Mutations of a nanobody against a Phocaeicola vulgatus DNA repair and recombination domain protein

A histidine near the end of the last helix was the most distinctive residue of the site, approached by both the framework and the loops of the starting nanobody. The target was a DNA repair and recombination domain protein from Phocaeicola vulgatus, possibly a single domain of it. All structures and binding outcomes described here were computed, and none was measured.

Target sequence: MFPGKIKKNKEDTKKVSFRLFKEGMKVKEIAEFRELTTGTISNHLLHYVRTGDIKLQELVDQEKINYITAHLQKFSSLPQGVKEIKEKLGEYTSYDEIRFVFEAYKKHIPA

Starting nanobody: QVQLVESGGGLVQPGRSLRLSCAASGYSGSLILLAWYRQAPGKQRELVASILSLGRTFYADSVKGRFTISRDNGKNTVYLQMNSLKPEDTAVYYCNVNLTPYWGQGTQVTVSS

Predicted structure:
Amino acid sequence: MFPGKIKKNKEDTKKVSFRLFKEGMKVKEIAEFRELTTGTISNHLLHYVRTGDIKLQELVDQEKINYITAHLQKFSSLPQGVKEIKEKLGEYTSYDEIRFVFEAYKKHIPA
Amino acid sequence: QVQLVESGGGLVQPGRSLRLSCAASGYSGSLILLAWYRQAPGKQRELVASILSLGRTFYADSVKGRFTISRDNGKNTVYLQMNSLKPEDTAVYYCNVNLTPYWGQGTQVTVSS
């Protein structure tokens, strides 16, 4: 039932990743199936985190959410991007985990 | 296991005040980000206010200047002081901790014109 190869514009591509994710596939599995990077799949799913269609805990363990949030609050102003945050947090958390949490955090603490 | 208990709601006339409380229990980590949400019938749950453990706050535009969020770290409790209440503030109010998917039953606020 999963397509083997997807021909499409960006909108169709994101929706395919979202559907596969909601059917139970993990980010790595979707990436392998679609022959894309995990970073690409994470970017597809980020759209749906922003809309609220994917809950943050479906992508990042609560312990890591707490860790990232605790460090995010220490910036005097919102970081410009994930690279700045990653440099502060080091290897415990991945770029993708930070990206997902930062998106949710910004909804609660803009500016 | 996290348990959230909201209280302090009621039926009030426009222009009056209410103070909501939320007690968080069963949470073993630090309470870093505390928030109040509300949900009116037929509408989606929306953010009202949030507060970080270091003290920074945020308010939805619709409540800015009227509502004040605060926290008591010693009691794992978050509060929402709601002044100058309007009929459009009518909703069930929920608290949230650390972006968790856990929600209590909420507390009903009804502002009757």

Numbering is sequential along each chain and follows no antibody scheme. Binder Y37, L47 and S50 gathered around that histidine, target H108. CDR1 lay along the target helix bearing N66 and A70, CDR2 reached target Q73 and I109, and CDR3 met target L56, Q57 and Q62. Each variant was made from, and compared with, the best binder so far, called the parent sequence.

1. L33→F replaced a CDR1 leucine that rested against target H108. The variant was predicted to be a far worse binder than the parent sequence and was discarded. It could not be placed reliably on the target. In this sequence, the larger, rigid ring may have been hard to accommodate beside the histidine.

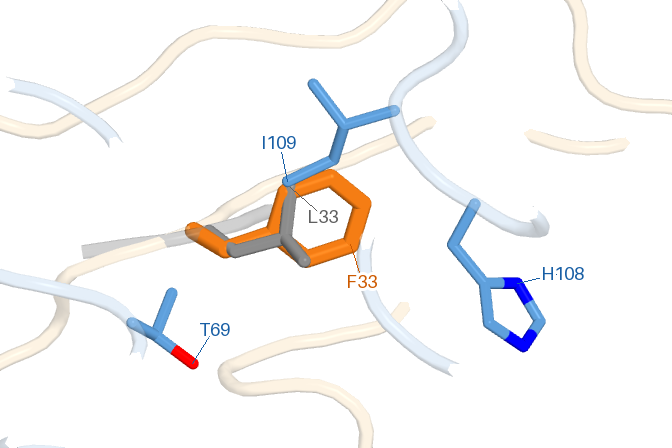
L33→F near target T69, H108 and I109, with the old side chain gray, the new one orange and target residues blue. In every panel, a dashed line is a polar contact in that particular model; the text counts only contacts that most of the models share.

2. L99→E changed a CDR3 leucine that nestled among target L56, I65 and H108, its backbone hydrogen bonded to Q57. For predicted binding, the mutation was severely detrimental and was dropped. No dependable pose emerged, plausibly because a carboxylate is costly to bury among largely nonpolar neighbours.

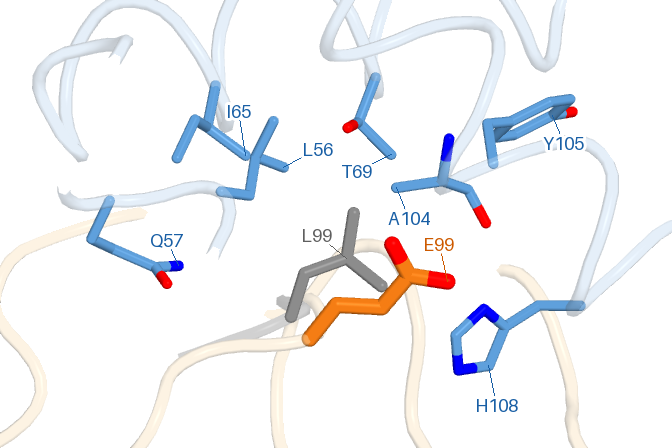
L99→E, laid onto the parent's pose, with target L56, I65, A104 and H108.

3. S53→G, L54→I and F58→N in CDR2 came with P101→E in CDR3. Binder S53 and L54 had hydrogen bonded to target Q73, L54 also touching K74, while F58 lay against target I109 and P110, and P101 against Q57. The modelled complex seemed more tightly bound, and this variant became the parent sequence. Binder N58 hydrogen bonded to the backbone of target H108, and L33 gained contact with target I109. G53 and I54 kept backbone bonds to target Q73, and E101 still met Q57. An amide suits the exposed backbone at a helix end, but no single mutation could be credited.

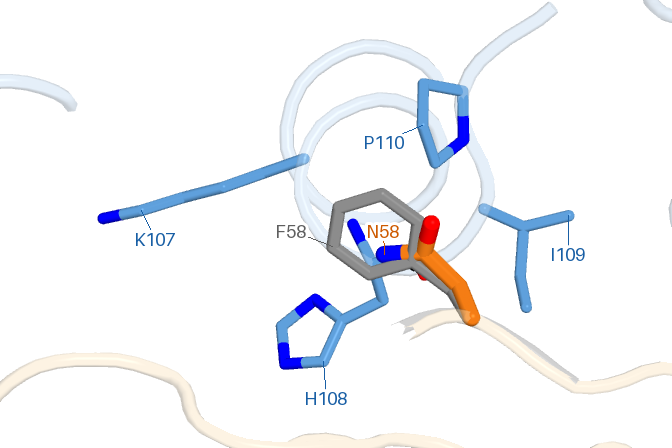
F58→N beside target K107, H108, I109 and P110.

4. L52→D put an acid in place of a CDR2 leucine touching target Q73, Y105 and I109. The computed verdict was an improved binder, which was carried forward. D52 hydrogen bonded to target Y105, binder L33 reached the same tyrosine, and binder R56 bonded to the backbone of target L72 and F75. Binder I54 lost its bond to target Q73, and I32 and N98 eased away from target N66. Giving the tyrosine a polar partner, with the resettling around it, probably outweighed those losses.

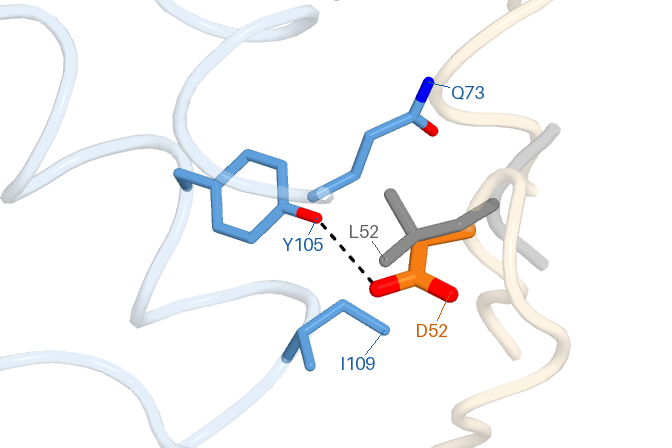
L52→D among target Q73, Y105 and I109.

5. T57→S removed a methyl group from a CDR2 residue that only grazed target I109. The variant was predicted to bind about as well as the parent sequence, which was retained. Serine was equally peripheral, so the methyl probably contributed little. Binder N58 lost its bond to the target H108 backbone without evident cost.

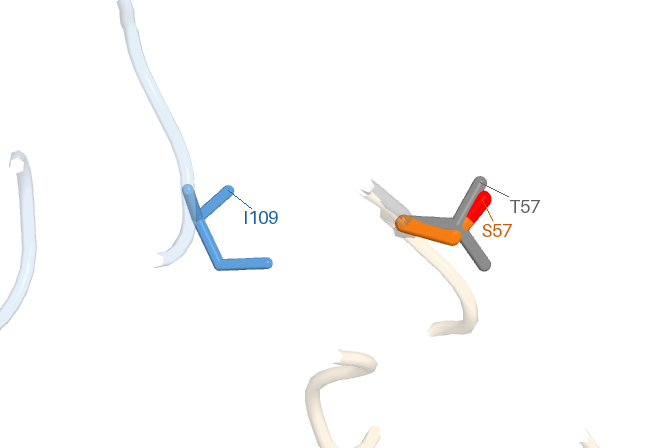
T57→S next to target I109.

6. L33→F, I54→H, T100→N and E101→D were combined. Binder L33 had touched target Y105, H108 and I109, I54 had met Q73, T100 had skimmed Q57 and Q62, and E101 had formed a salt bridge with target K55. Together the mutations were detrimental to predicted binding and were not kept. This time F33 was accommodated, keeping the leucine's partners and adding a backbone bond to target Q73. H54 shifted to target S76, N100 met Q62 and D101 kept the salt bridge, while binder D52 lost target I109. These contacts did not clearly explain the decline.

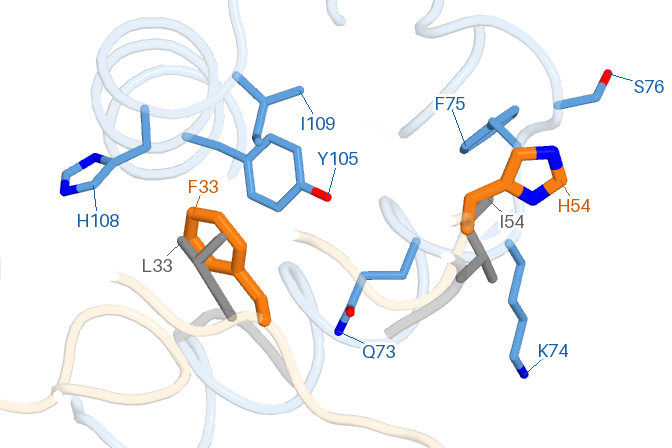
L33→F and I54→H with target Q73, S76, Y105, H108 and I109.

7. I32→P, I51→F, L99→F and T100→P spanned all three CDRs. Binder I32 had lain on target T69, A70 and Q73, and L99 among L56, I65, A104 and H108, whereas I51 and T100 made only glancing contacts. The predicted complex seemed more loosely bound, so the parent sequence stood. The nanobody adopted a different pose, with F99 against target T69, A104 and Y105, and P100 against L56 and Q57. P32 scarcely reached the target, and F51 had no stable contact. The ring at 99 may have fitted the leucine's niche poorly, though the prolines could also have reshaped the loops.

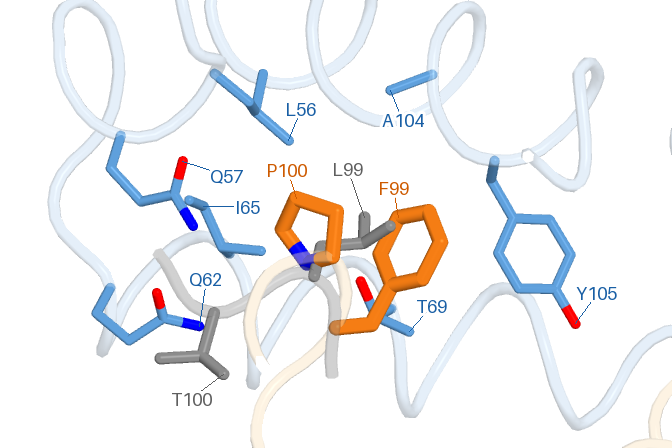
L99→F and T100→P with target L56, Q57, T69, A104 and Y105.

8. I32→M, made alone, exchanged the CDR1 isoleucine lying on target T69, A70 and Q73. The variant was predicted to be a better binder and became the parent sequence. Methionine itself only brushed target Q73, but binder L31 now settled on A70 and Q73, and D52 also met Q73. The salt bridge from binder E101 to target K55 disappeared. The benefit was probably indirect, with an unbranched, flexible side chain letting its neighbours approach the helix.

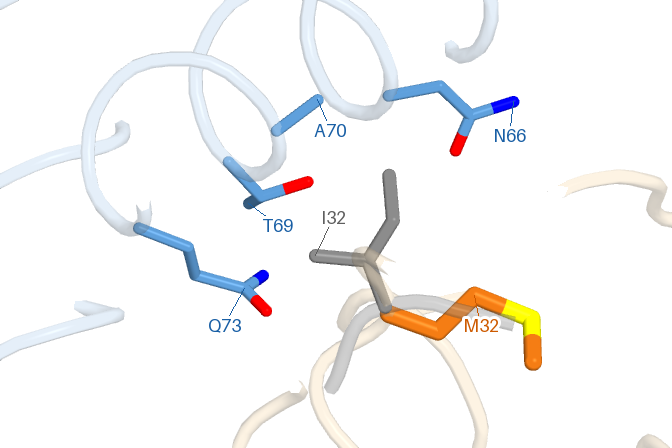
I32→M beside target N66, T69, A70 and Q73.

9. G53→N, T57→I, N98→H and E101→H came next. Binder G53 had made a backbone bond to target Q73, and N98 had hydrogen bonded to Q62 and N66; T57 lay near target I109 and E101 against Q57. The computed verdict was a greatly impaired binder, which was set aside. N53 touched target Q73 without the backbone bond, and H98 touched N66 without bonding to it, while I57 and H101 kept similar contacts. Binder L31 left the helix as M32 moved onto it. The lost hydrogen bonds may have mattered, but the causes could not be separated.

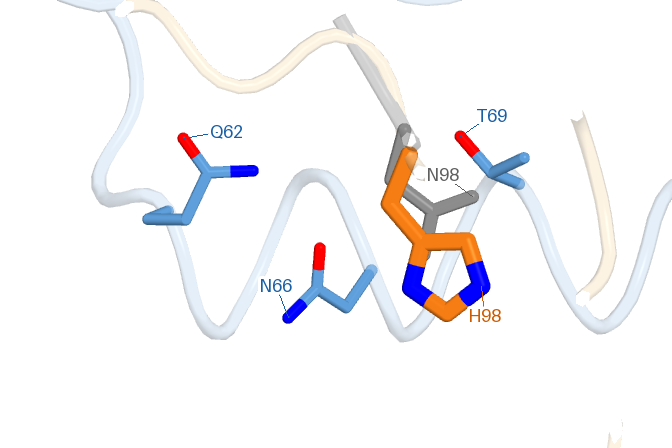
N98→H near target Q62, N66 and T69.

10. L33→Y, N98→Q, L99→S and E101→R altered both binder leucines flanking target H108, along with the residues contacting target Q62, N66 and Q57. The variant was expected to bind far more weakly than the parent sequence and went no further. Its position on the target was unresolved. Serine would leave the nonpolar niche of L99 largely empty, one plausible cause among several.

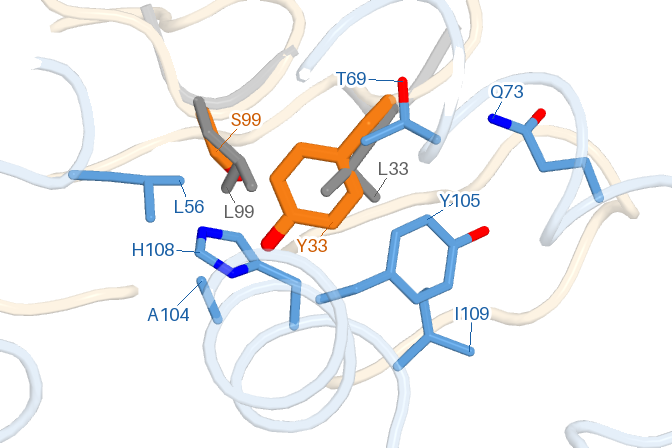
L99→S and L33→Y, laid onto the parent's pose, with target L56, A104, Y105, H108 and I109.

11. Y27→S, S50→V, R56→T and L99→Y were introduced together. Binder Y27 had touched target N66, S50 had bonded to the backbone of H108, R56 to that of L72 and F75, and L99 had filled the niche by L56. The combination was highly detrimental to predicted binding and was rejected. No credible arrangement was found. Valine lacks serine's hydroxyl and threonine lacks arginine's reach, so several bonds to the target backbone were probably forfeited at once.

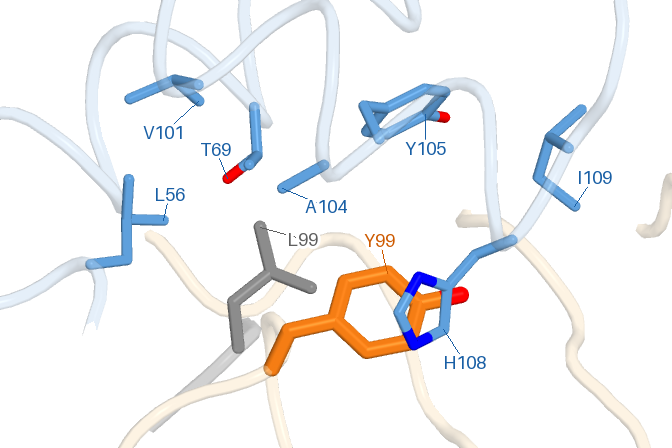
L99→Y, laid onto the parent's pose, with target L56, V101, A104, Y105 and H108.

12. S50→H changed only the CDR2 serine that sat against target H108 and hydrogen bonded to its backbone. The modelled complex seemed far more loosely bound, and the serine was kept. The variant had no well-defined pose. An imidazole can also form hydrogen bonds, but was probably too bulky for such close quarters.

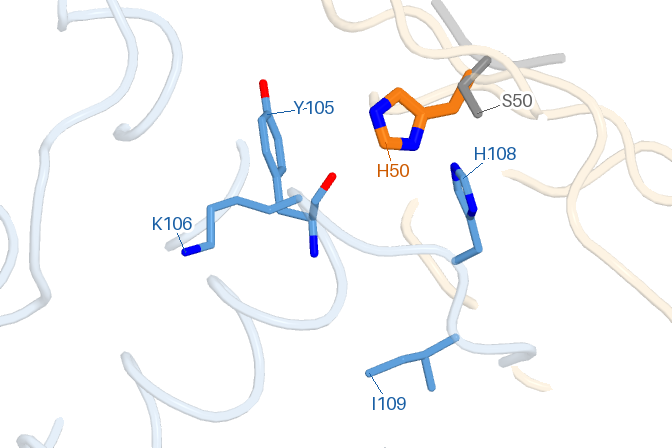
S50→H near target Y105, K106, H108 and I109.

13. Y27→H shrank the CDR1 ring that leaned on target N66. The computed verdict was an equivalent binder, leaving the parent sequence unchanged. Histidine made only faint contact with target N66, suggesting that this edge of the interface contributed little.

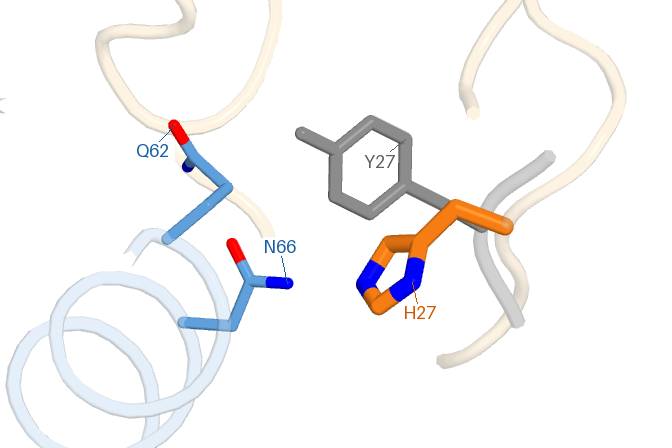
Y27→H near target Q62 and N66.

14. Y27→F, L33→D, S50→Y and L99→F changed the binder's contact with target N66 and three side chains around target H108. The variant was predicted to be a much poorer binder than the parent sequence and was abandoned. It could not be docked with confidence. A buried charge at 33 or crowding by the rings at 50 and 99 could each have been responsible.

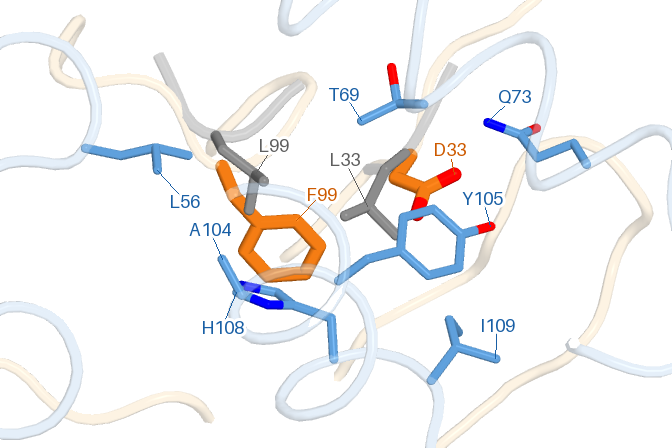
L99→F and L33→D, laid onto the parent's pose, with target L56, A104, Y105, H108 and I109.

15. Y27→M replaced the tyrosine beside target N66 with a flexible, nonaromatic chain. For predicted binding the mutation was essentially neutral, and it was not adopted. Methionine only skimmed target N66, and binder D52 lost contact with target I109. An aromatic ring therefore appeared dispensable at 27.

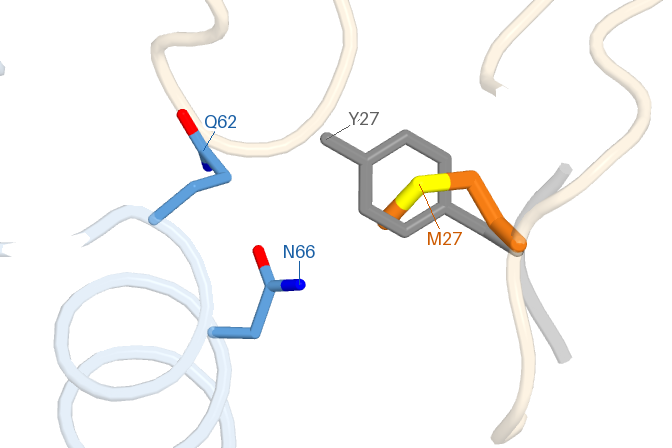
Y27→M near target Q62 and N66.

16. S50→N, I51→W, D52→S and E101→S fell mostly in CDR2. Binder S50 and D52 had hydrogen bonded to target H108 and Y105 respectively, while I51 grazed I109 and E101 touched Q57. The predicted complex seemed much more loosely bound, so the parent sequence remained. No trustworthy pose resulted. Altering both hydrogen-bonding residues beside a bulky tryptophan may have disrupted the fit to the last target helix.

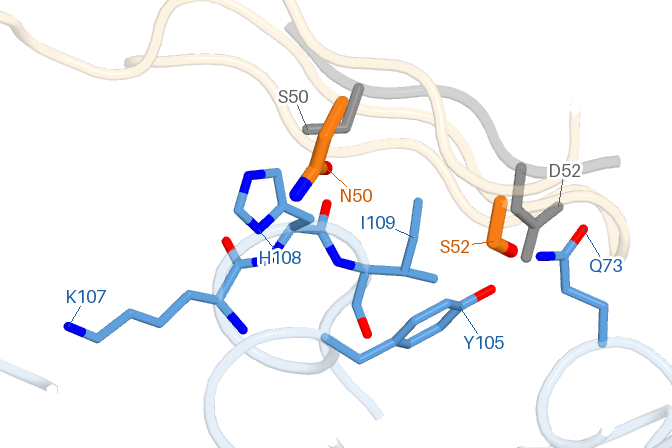
D52→S and S50→N, laid onto the parent's pose, with target Q73, Y105, H108 and I109.

17. G53→I added a branched side chain where the CDR2 backbone bonded to target Q73. The computed verdict was a severely impaired binder, and glycine was retained. I53 kept the bond and touched target Q73, but binder L31 lost its contact with that residue. Isoleucine may have displaced L31 or strained a turn that suits small residues.

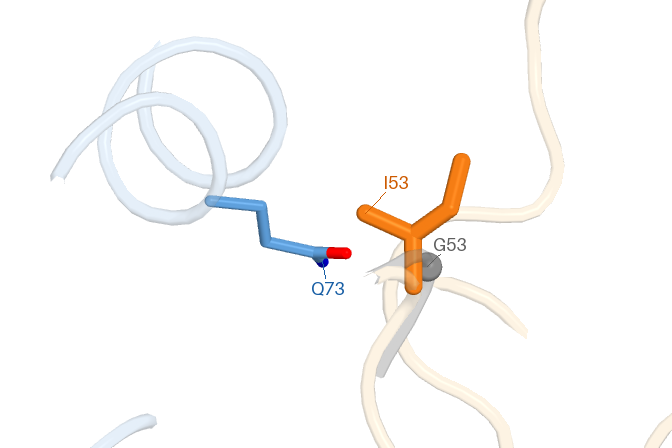
G53→I beside target Q73.

18. E101→D shortened the CDR3 acid resting on target Q57. The variant was predicted to be about as good a binder as the parent sequence, which stayed in place. Aspartate still met target Q57, although binder D52 lost target I109. Side-chain length seemed to matter little here.

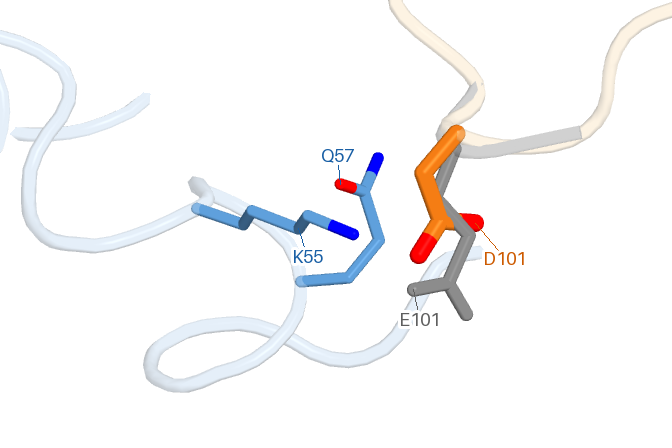
E101→D near target K55 and Q57.

The best design overall was variant 8, which carried I32→M, L52→D, S53→G, L54→I, F58→N and P101→E. It was predicted to bind far better than the starting nanobody, with a confidently modelled interface.

Final nanobody: QVQLVESGGGLVQPGRSLRLSCAASGYSGSLMLLAWYRQAPGKQRELVASIDGIGRTNYADSVKGRFTISRDNGKNTVYLQMNSLKPEDTAVYYCNVNLTEYWGQGTQVTVSS

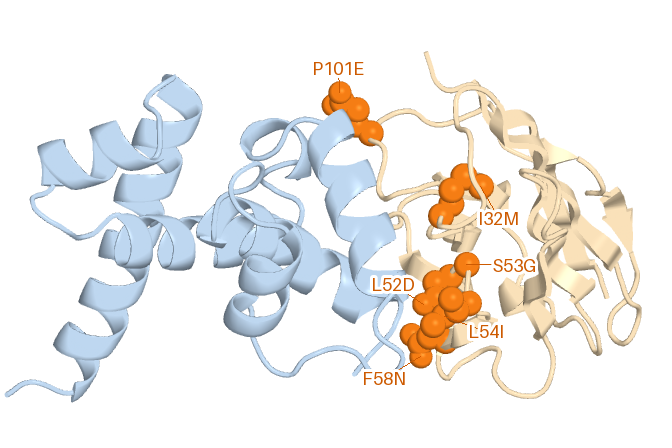
The whole final complex, with the target pale blue, the binder pale orange and side chains that differ from the start as orange spheres.

The predictions favored a binder that closely enclosed target H108. This meant leucine at 33 against target Y105, H108 and I109, leucine at 99 among target L56, I65, A104 and H108, and a small hydroxyl side chain at 50 bonding to the histidine's backbone. Framework Y37 and L47 completed the enclosure but were never varied.

Around this core, the predictions favored aspartate at 52 as a partner for target Y105, glycine at 53 beside target Q73, and methionine at 32, which apparently let L31 reach the helix. Binder R56, N58 and N98 supplied further hydrogen bonds, though their individual worth was not isolated. Positions 27, 57 and 101 tolerated the single substitutions tried. The changes to avoid, according to the predictions, were bulk at 50 or 53, a charge at 99 and, less certainly, an aromatic ring in place of either leucine flanking the target histidine.